The target is a bacterial DUF86 domain-containing protein; the sequence may cover only one domain of it.

Target sequence: MPIKKQVVQEKLVKIRNMMDRIENMDFTEEEFGEDLDIQDLLVFRLEQATEAAIDIATHIISAKKLPRPENLKGLFEVLGEGKILTGETAEAMIKAVGFRNIAVHEYDDVKFDIKRVYGDYKDDVRDLKRFCAEVVEILEKE

The starting binder is an antibody Fv, a heavy and a light variable domain, numbered sequentially along each chain.

Starting design, heavy and light chains: VH: EVQLVESGGGLVQPGGSLRLSCAASGYTIGGYLMHWVRQAPGKGLEWIGGIYASNGGAIFSPKFKGRFTISADTSKNTAYLQMNSLRAEDTAVYYCARDRGLFILEYWGQGTLVTVSS VL: DIQMTQSPSSLSASVGDRVTITCRASSSIFDSFLHWYQQKPGKAPKLLIYSASKLYSGVPSRFSGSRSGTDFTLTISSLQPEDFATYYCQQGESGVTFGQGTKVEIK

This is the structural model for those sequences.
Amino acid sequence: MPIKKQVVQEKLVKIRNMMDRIENMDFTEEEFGEDLDIQDLLVFRLEQATEAAIDIATHIISAKKLPRPENLKGLFEVLGEGKILTGETAEAMIKAVGFRNIAVHEYDDVKFDIKRVYGDYKDDVRDLKRFCAEVVEILEKE
Amino acid sequence: EVQLVESGGGLVQPGGSLRLSCAASGYTIGGYLMHWVRQAPGKGLEWIGGIYASNGGAIFSPKFKGRFTISADTSKNTAYLQMNSLRAEDTAVYYCARDRGLFILEYWGQGTLVTVSS
Amino acid sequence: DIQMTQSPSSLSASVGDRVTITCRASSSIFDSFLHWYQQKPGKAPKLLIYSASKLYSGVPSRFSGSRSGTDFTLTISSLQPEDFATYYCQQGESGVTFGQGTKVEIK
């Protein structure tokens, strides 16, 4: 019934760990474009952080008995509409789910745009940190 | 009651090594990020790095990457700072601190003094 | 790398004075990741303000934090004898960076 703070905190730790590890990676744009291991590691860490964020959103929706969405993007739509997350953060997380879906299903596909990953990842990390901050505020109110 | 107690400081010669311990009580370290921060005499606070004890993942200030390592032993509820190739400028009080989340350093130990001198 | 520039580096004030300390970030950071600490000689730092403006439990209400753009401000509305200390700001958005500290001394 109430939010299980321990469960959410474990997921928050995972998100922050992945994001901090991304920030500790040291590469130029050229190195990123040429090194498949760097590409794989960055994508993996973003995906793992998004998975943990999905788990948090799922838990909050269940604990607060909010409407069950049709898909993973709907998790963040529900939280944004319920004003549990800010609109800016909800929108950013919907984008993160979109990236995660492509990464899981199409990573080696010609359509997967690794150059867009390089262009976006610093903003993606910052958005995930904002999500974590808003979740911590939710836990403090409970 | 959350408590952090640093130990292992002392006098060491330049080029030497030293391992500091941060023993935690009142909580289990695996669920929290643990930071190391130092302060040279009469100087400000300087972050060294931290560890996610649940998986052993460490992060570092760029200044300290390579010379210092951070580890944890969850069975002893203790984090460690291994310092190698010590120099006079590493003379400082070394603190451990527990992260509340958002890199808020909520609980601090009392500090342990490391003196690097011939 | 986000640098935190604190000003002034020291100040002298009398009991009852209003004191302001400014911390400027080299790039925009979220309020959630800006924190303030008090440190007395020979002691570990103590958390005062977290997330720019939130007062930590047990901290007197004469302490407050605010923000304007990339400038964060710690204010002590009426300085007390126990407030003579060094104050640090700290960002936690990208690693951890402390300001260089502001020493508040008795006039």

The binder sits across a helical face of the target. On the heavy side, Y52 lies against target V13 and N17 and hydrogen-bonds to D20, while I59 also touches D20. R100 forms a salt bridge with target E140, L102 rests on A133 and V136, and F103 covers R16. On the light side, F30 lies over target R126 and R130, F33 meets K129, and K54 pairs with E137. E93 forms a salt bridge with R126, and its backbone hydrogen-bonds to K129. The backbones of S28 and G92 reach R126 and R16.

Structures and binding outcomes alike are computed here; nothing is measured at the bench. Each variant is compared with the baseline, the best design so far.

### Trial 1: heavy Y52N/light E93T/light S94A

Carrying heavy Y52N/light E93T/light S94A, the binder is probably a much weaker binder than the baseline, which stays in place. In the baseline, heavy Y52 covers target V13 and N17 and bonds to D20, light E93 pairs with R126, and light S94 lightly touches E23 and K129. The model finds no dependable placement for the variant, so its new contacts cannot be read. Losing the tyrosine ring and the negative charge facing R126 may both hurt, but the three replacements are not separated.

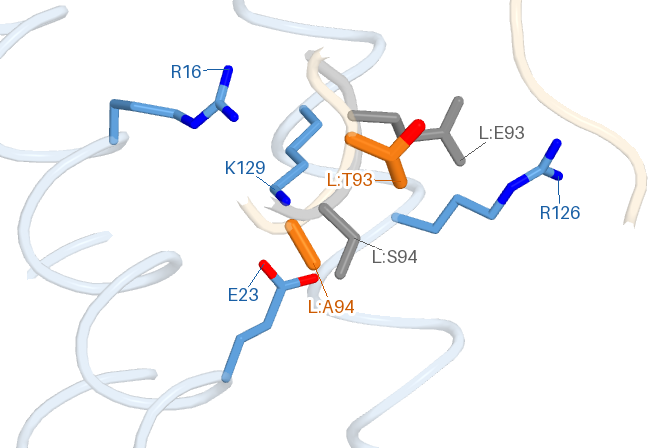
Light E93T and S94A, with the old side chains in gray, the new ones in orange and target R16, E23, R126 and K129 in blue, the variant being laid onto the earlier design's pose. In every panel, a dashed line is a polar contact in that particular model; only those that persist from model to model count as bonds in the text.

### Trial 2: light E93Y

With light E93Y installed, the binder will, by prediction, prove a superior binder, and the variant becomes the baseline. E93 offers a salt bridge to target R126 and a backbone hydrogen bond to K129. Y93 gives up the salt bridge, keeps the backbone bond to K129, adds one to R16, and lays its side chain against K129. The backbone bond from light S28 to R126 disappears. An aromatic ring can sit well against a lysine side chain, which may outweigh the lost charge pair.

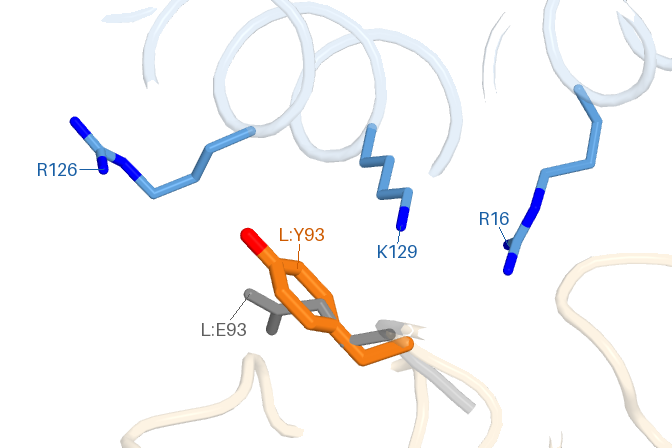
Light E93Y beside target R16, R126 and K129.

### Trial 3: heavy R100N

Bearing the heavy R100N substitution, the binder is predicted to bind the target with about unchanged strength, so the baseline stays. In this pose R100 only grazes target E140, and N100 only grazes Q9. Exchanging a charged side chain for a smaller polar one probably costs little because neither is firmly engaged.

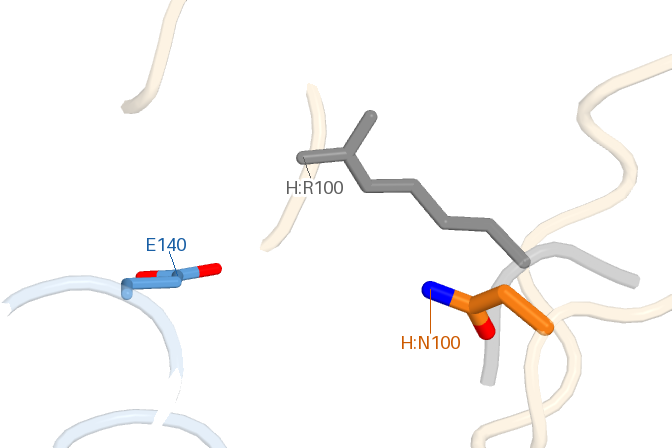
Heavy R100N near target E140.

### Trial 4: light F30Y

Incorporating light F30Y is expected to reduce affinity sharply, and the baseline is kept. F30 lies over target R126 and R130, its ring against two long, charged side chains. With Y30 the modelled complex loses its definite arrangement, leaving no new contacts to compare. The replacement keeps the ring and adds only a hydroxyl, so the added polarity may be unwelcome here, though the contacts do not show how.

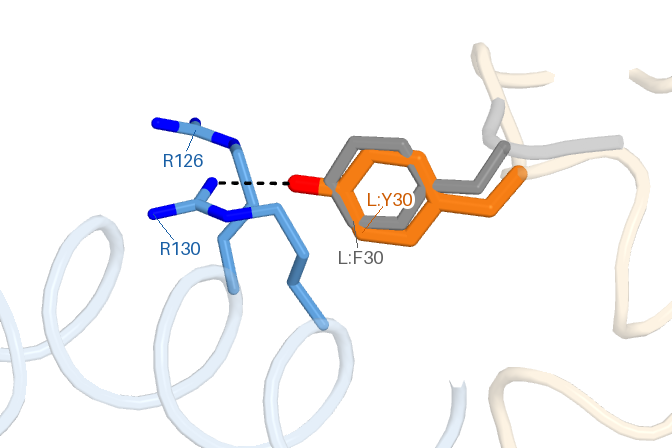
Light F30Y beside target R126 and R130.

### Trial 5: heavy N55F

Carrying heavy N55F, the binder is probably a far weaker binder than the baseline, which is unchanged. N55 sits in the second heavy loop without a lasting contact to the target, so no identifiable bond is being given up. The variant's placement is too uncertain to show what F55 does. A large nonpolar ring replaces a small polar side chain, but the contacts do not explain the size of the predicted loss.

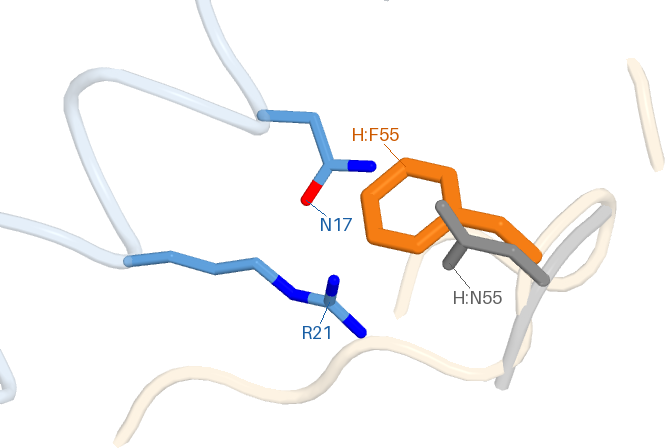
Heavy N55F near target N17 and R21, the variant laid onto the earlier design's pose.

### Trial 6: heavy G57R/heavy I59V/light Y93R

With heavy G57R/heavy I59V/light Y93R installed, the binder will, by prediction, prove a greatly inferior binder; the baseline stays. Heavy G57 has no steady contact, and heavy I59 makes only slight contact with target D20. Light Y93 does more, holding R16 and K129 through its backbone and lying against K129. The variant has no reliable pose. R93 would bring positive charge towards target R16, R126 and K129, so repulsion is a plausible contributor, but the trial cannot assign the loss to one replacement.

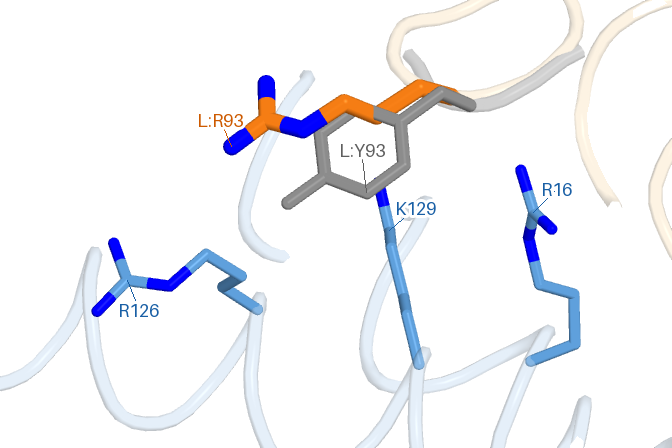
Light Y93R near target R16, R126 and K129, the variant laid onto the earlier design's pose.

### Trial 7: heavy G57A/heavy F103V/light Y93G

Bearing the heavy G57A/heavy F103V/light Y93G substitutions, the binder is predicted to bind the target much less strongly, and the baseline is retained. Heavy F103 covers target R16 and light Y93 covers K129, whereas heavy G57 touches nothing steadily. No trustworthy arrangement emerges for the variant. Two aromatic side chains facing basic residues are cut down to V103 and G93, a likely loss of contact surface, though their separate effects remain unknown.

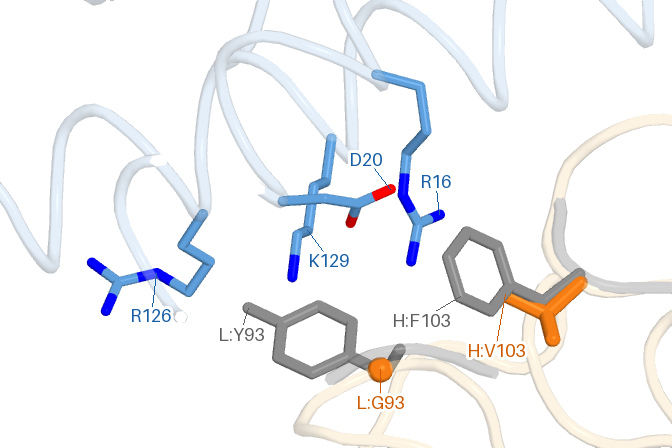
Light Y93G and heavy F103V near target R16, D20, R126 and K129, the variant laid onto the earlier design's pose.

### Trial 8: heavy F103R

Incorporating heavy F103R is expected to reduce affinity by a wide margin, so the baseline does not move. F103 rests against target R16. R103 would put a second positive charge beside that arginine, and the model no longer commits to one way of docking. Like-charge repulsion, together with the loss of the aromatic ring, is a reasonable inference.

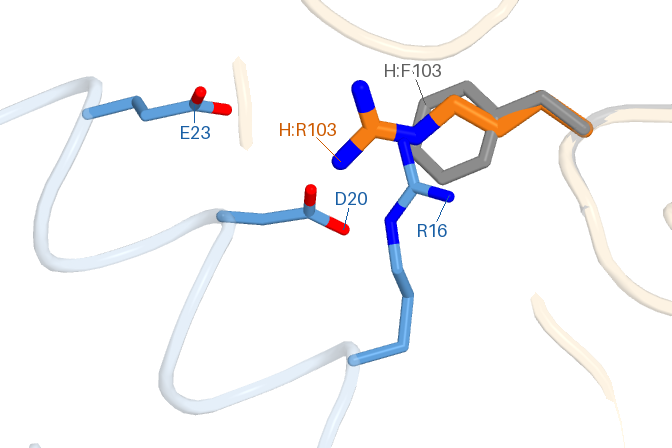
Heavy F103R near target R16, D20 and E23, the variant laid onto the earlier design's pose.

### Trial 9: heavy I59K

Carrying heavy I59K, the binder is probably a far weaker binder than the baseline, which is kept. I59 makes only marginal contact with target D20. A lysine might be expected to suit that acidic residue, yet the modelled complex loses its definite placement. The contacts leave this result unexplained; a favorable charge nearby is evidently not enough in the prediction.

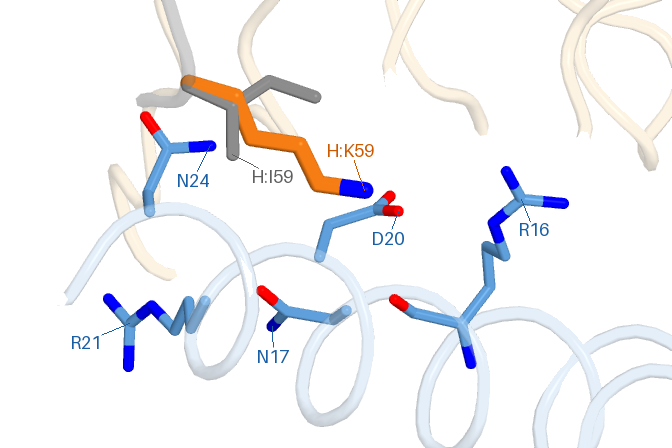
Heavy I59K near target R16, N17, D20, R21 and N24, the variant laid onto the earlier design's pose.

### Trial 10: heavy Y52H/heavy L102Y/light S94N

With heavy Y52H/heavy L102Y/light S94N installed, the binder will, by prediction, prove a much inferior binder, and the baseline stands. Heavy Y52 lies against target V13, heavy L102 sits on A133 and V136, and light S94 lightly meets R16, E23 and K129. The variant's contacts cannot be resolved. H52 and Y102 both bring polar groups to spots facing nonpolar target residues, which may contribute, but the three replacements are tested only together.

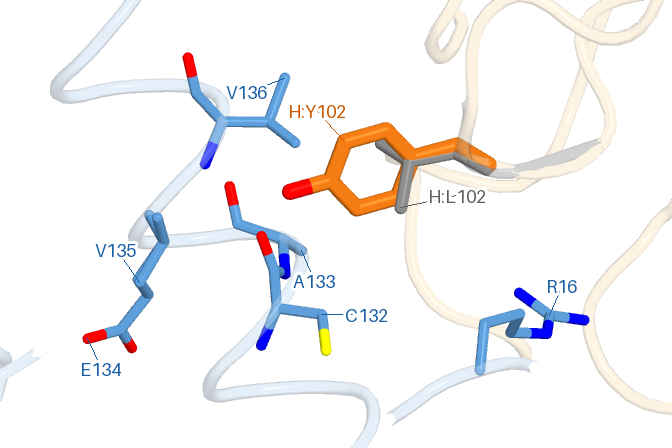
Heavy L102Y near target R16, C132, A133, E134, V135 and V136, the variant laid onto the earlier design's pose.

### Trial 11: heavy G101V

Bearing the heavy G101V substitution, the binder is predicted to bind the target far more strongly, and the variant becomes the baseline. G101 has no steady contact. V101 rests on target V136, and its backbone hydrogen-bonds to Q9. Neighboring heavy L102 gives up A133 but gains L12 and V13, while light S32 now touches A133. A nonpolar side chain in place of glycine likely helps fill this greasy part of the target.

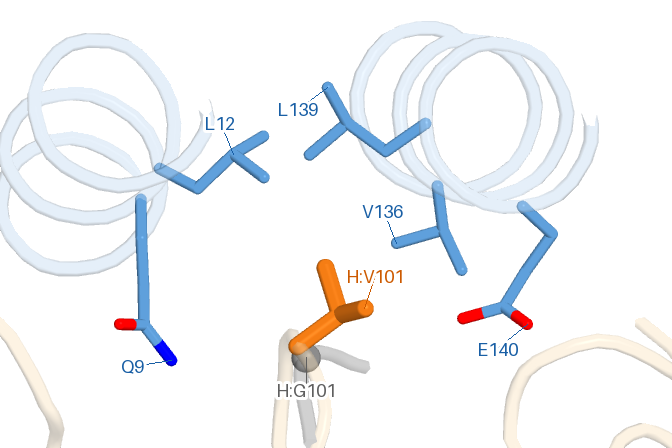
Heavy G101V near target Q9, L12, V136, L139 and E140, the old binder laid onto the new pose.

### Trial 12: heavy Y52L/heavy G57A/light G92A

Incorporating heavy Y52L/heavy G57A/light G92A is expected to boost affinity, and the variant becomes the baseline. In the current pose, the heavy Y52 side chain bonds to the backbone of target Q6 and lies against Q9 and E10. L52 instead touches E10 and V13. A57 still has no steady contact, and the A92 backbone keeps the bond to R16.

Elsewhere, heavy S54 gains a bond to E10, heavy D99 gains one to Q9, and light F33 meets K129. The backbone bonds from heavy V101 to Q9 and light Y93 to R16 are lost, as is heavy L102's contact with V13. Leucine probably suits nonpolar V13, but the gain belongs to the set of three.

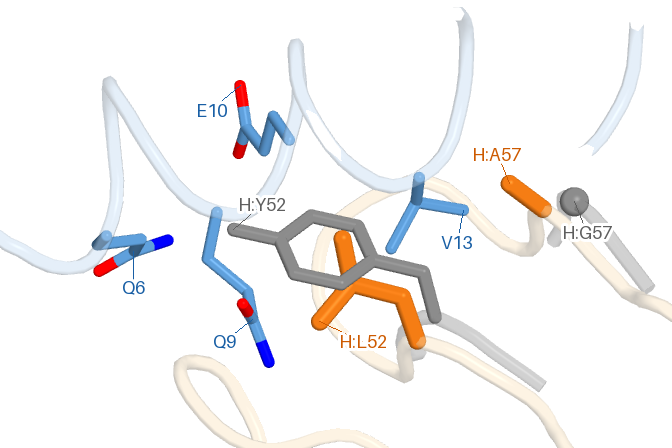
Heavy Y52L and G57A near target Q6, Q9, E10 and V13.

### Trial 13: heavy M34V/heavy R100N/light F30L

Carrying heavy M34V/heavy R100N/light F30L, the binder is probably about as strong as the baseline, which stays. Heavy position 34 has no steady contact before or after. Heavy R100 holds target K5 through its backbone and forms a salt bridge with E140; N100 rests on V136 instead. Light L30 keeps F30's contacts with R126, K129 and R130.

Heavy D99 loses its bond to Q9, heavy V101 moves from V136 to L12, and heavy L102 exchanges L12 for A133. Light R67 also comes near R126, a like charge. Gains and losses may roughly cancel.

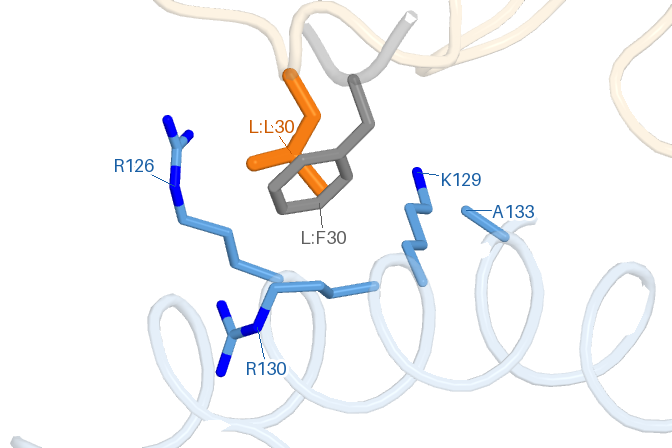
Light F30L beside target R126, K129, R130 and A133.

### Trial 14: heavy A58T

With heavy A58T installed, the binder will, by prediction, prove a roughly equivalent binder, so the baseline stays. A58 only brushes target N17, and T58 does the same. The added hydroxyl makes no new bond, which probably explains the flat result.

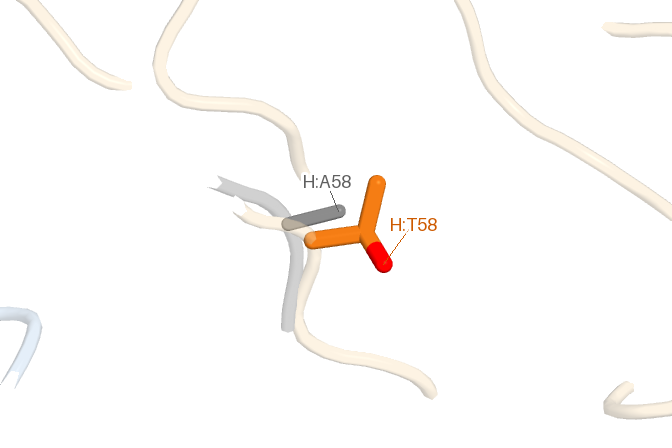
Heavy A58T, with no target residue close enough to be drawn.

### Trial 15: light F30L

Bearing the light F30L substitution, the binder is predicted to bind the target with about unchanged strength, and the baseline is not replaced. F30 spans target R126, K129 and R130, while L30 touches only R130. The light S28 backbone bond to R126, the light S32 bond to E137 and light F33's contact with K129 also vanish. Leucine remains nonpolar, which may help it pass, but these lost contacts do not explain why the outcome is level.

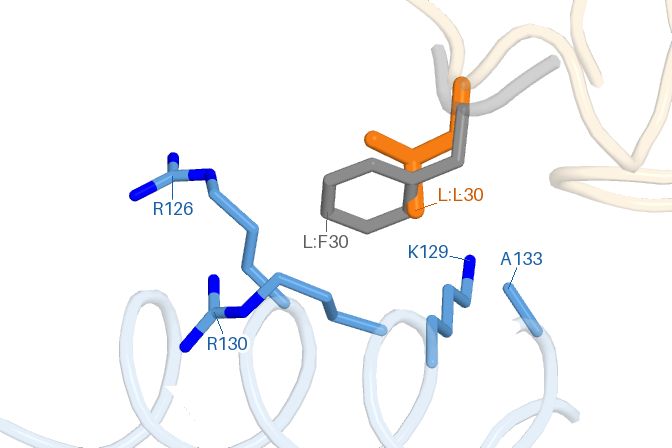
Light F30L beside target R126, K129, R130 and A133.

### The best design and what the target wants

The best design is the variant from Trial 12. It carries light E93Y, heavy G101V and heavy Y52L/heavy G57A/light G92A, and it is predicted to bind far more strongly than the start.

Final design, heavy and light chains: VH: EVQLVESGGGLVQPGGSLRLSCAASGYTIGGYLMHWVRQAPGKGLEWIGGILASNGAAIFSPKFKGRFTISADTSKNTAYLQMNSLRAEDTAVYYCARDRVLFILEYWGQGTLVTVSS VL: DIQMTQSPSSLSASVGDRVTITCRASSSIFDSFLHWYQQKPGKAPKLLIYSASKLYSGVPSRFSGSRSGTDFTLTISSLQPEDFATYYCQQAYSGVTFGQGTKVEIK

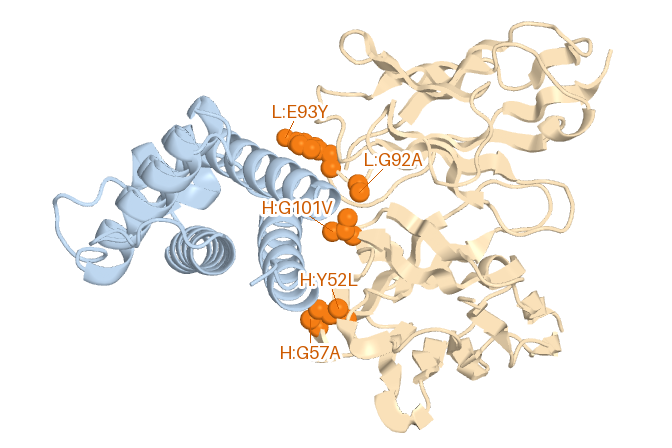
The whole final complex, with the target in pale blue, the binder in pale orange and the side chains that differ from the start as orange spheres.

The predictions favor a nonpolar heavy-chain center. V101 and L102 meet target L12 and V136, and L52 meets V13 and E10. The gain from V101 is isolated; that from L52 is not. Histidine or asparagine at heavy 52 and tyrosine at heavy 102 appear only in losing combinations, so they are cautions rather than proven faults.

Around the target's basic residues, the predictions favor aromatic side chains: heavy F103 against R16 and light Y93 against K129. Arginine at heavy 103 is strongly disfavored on its own. Valine there, and threonine, arginine or glycine at light 93, fare badly only alongside other replacements. Light 30 accepts phenylalanine or leucine, but not tyrosine.

Charge pairs add to the modelled interface, with heavy R100 facing target E140 and light K54 facing E137. Yet asparagine at heavy 100 is predicted to be neutral, so that pair looks dispensable; K54 is never tested. Heavy 58 tolerates alanine or threonine. Heavy N55 and I59 are best left alone, since phenylalanine and lysine there are strongly disfavored for reasons the contacts do not reveal.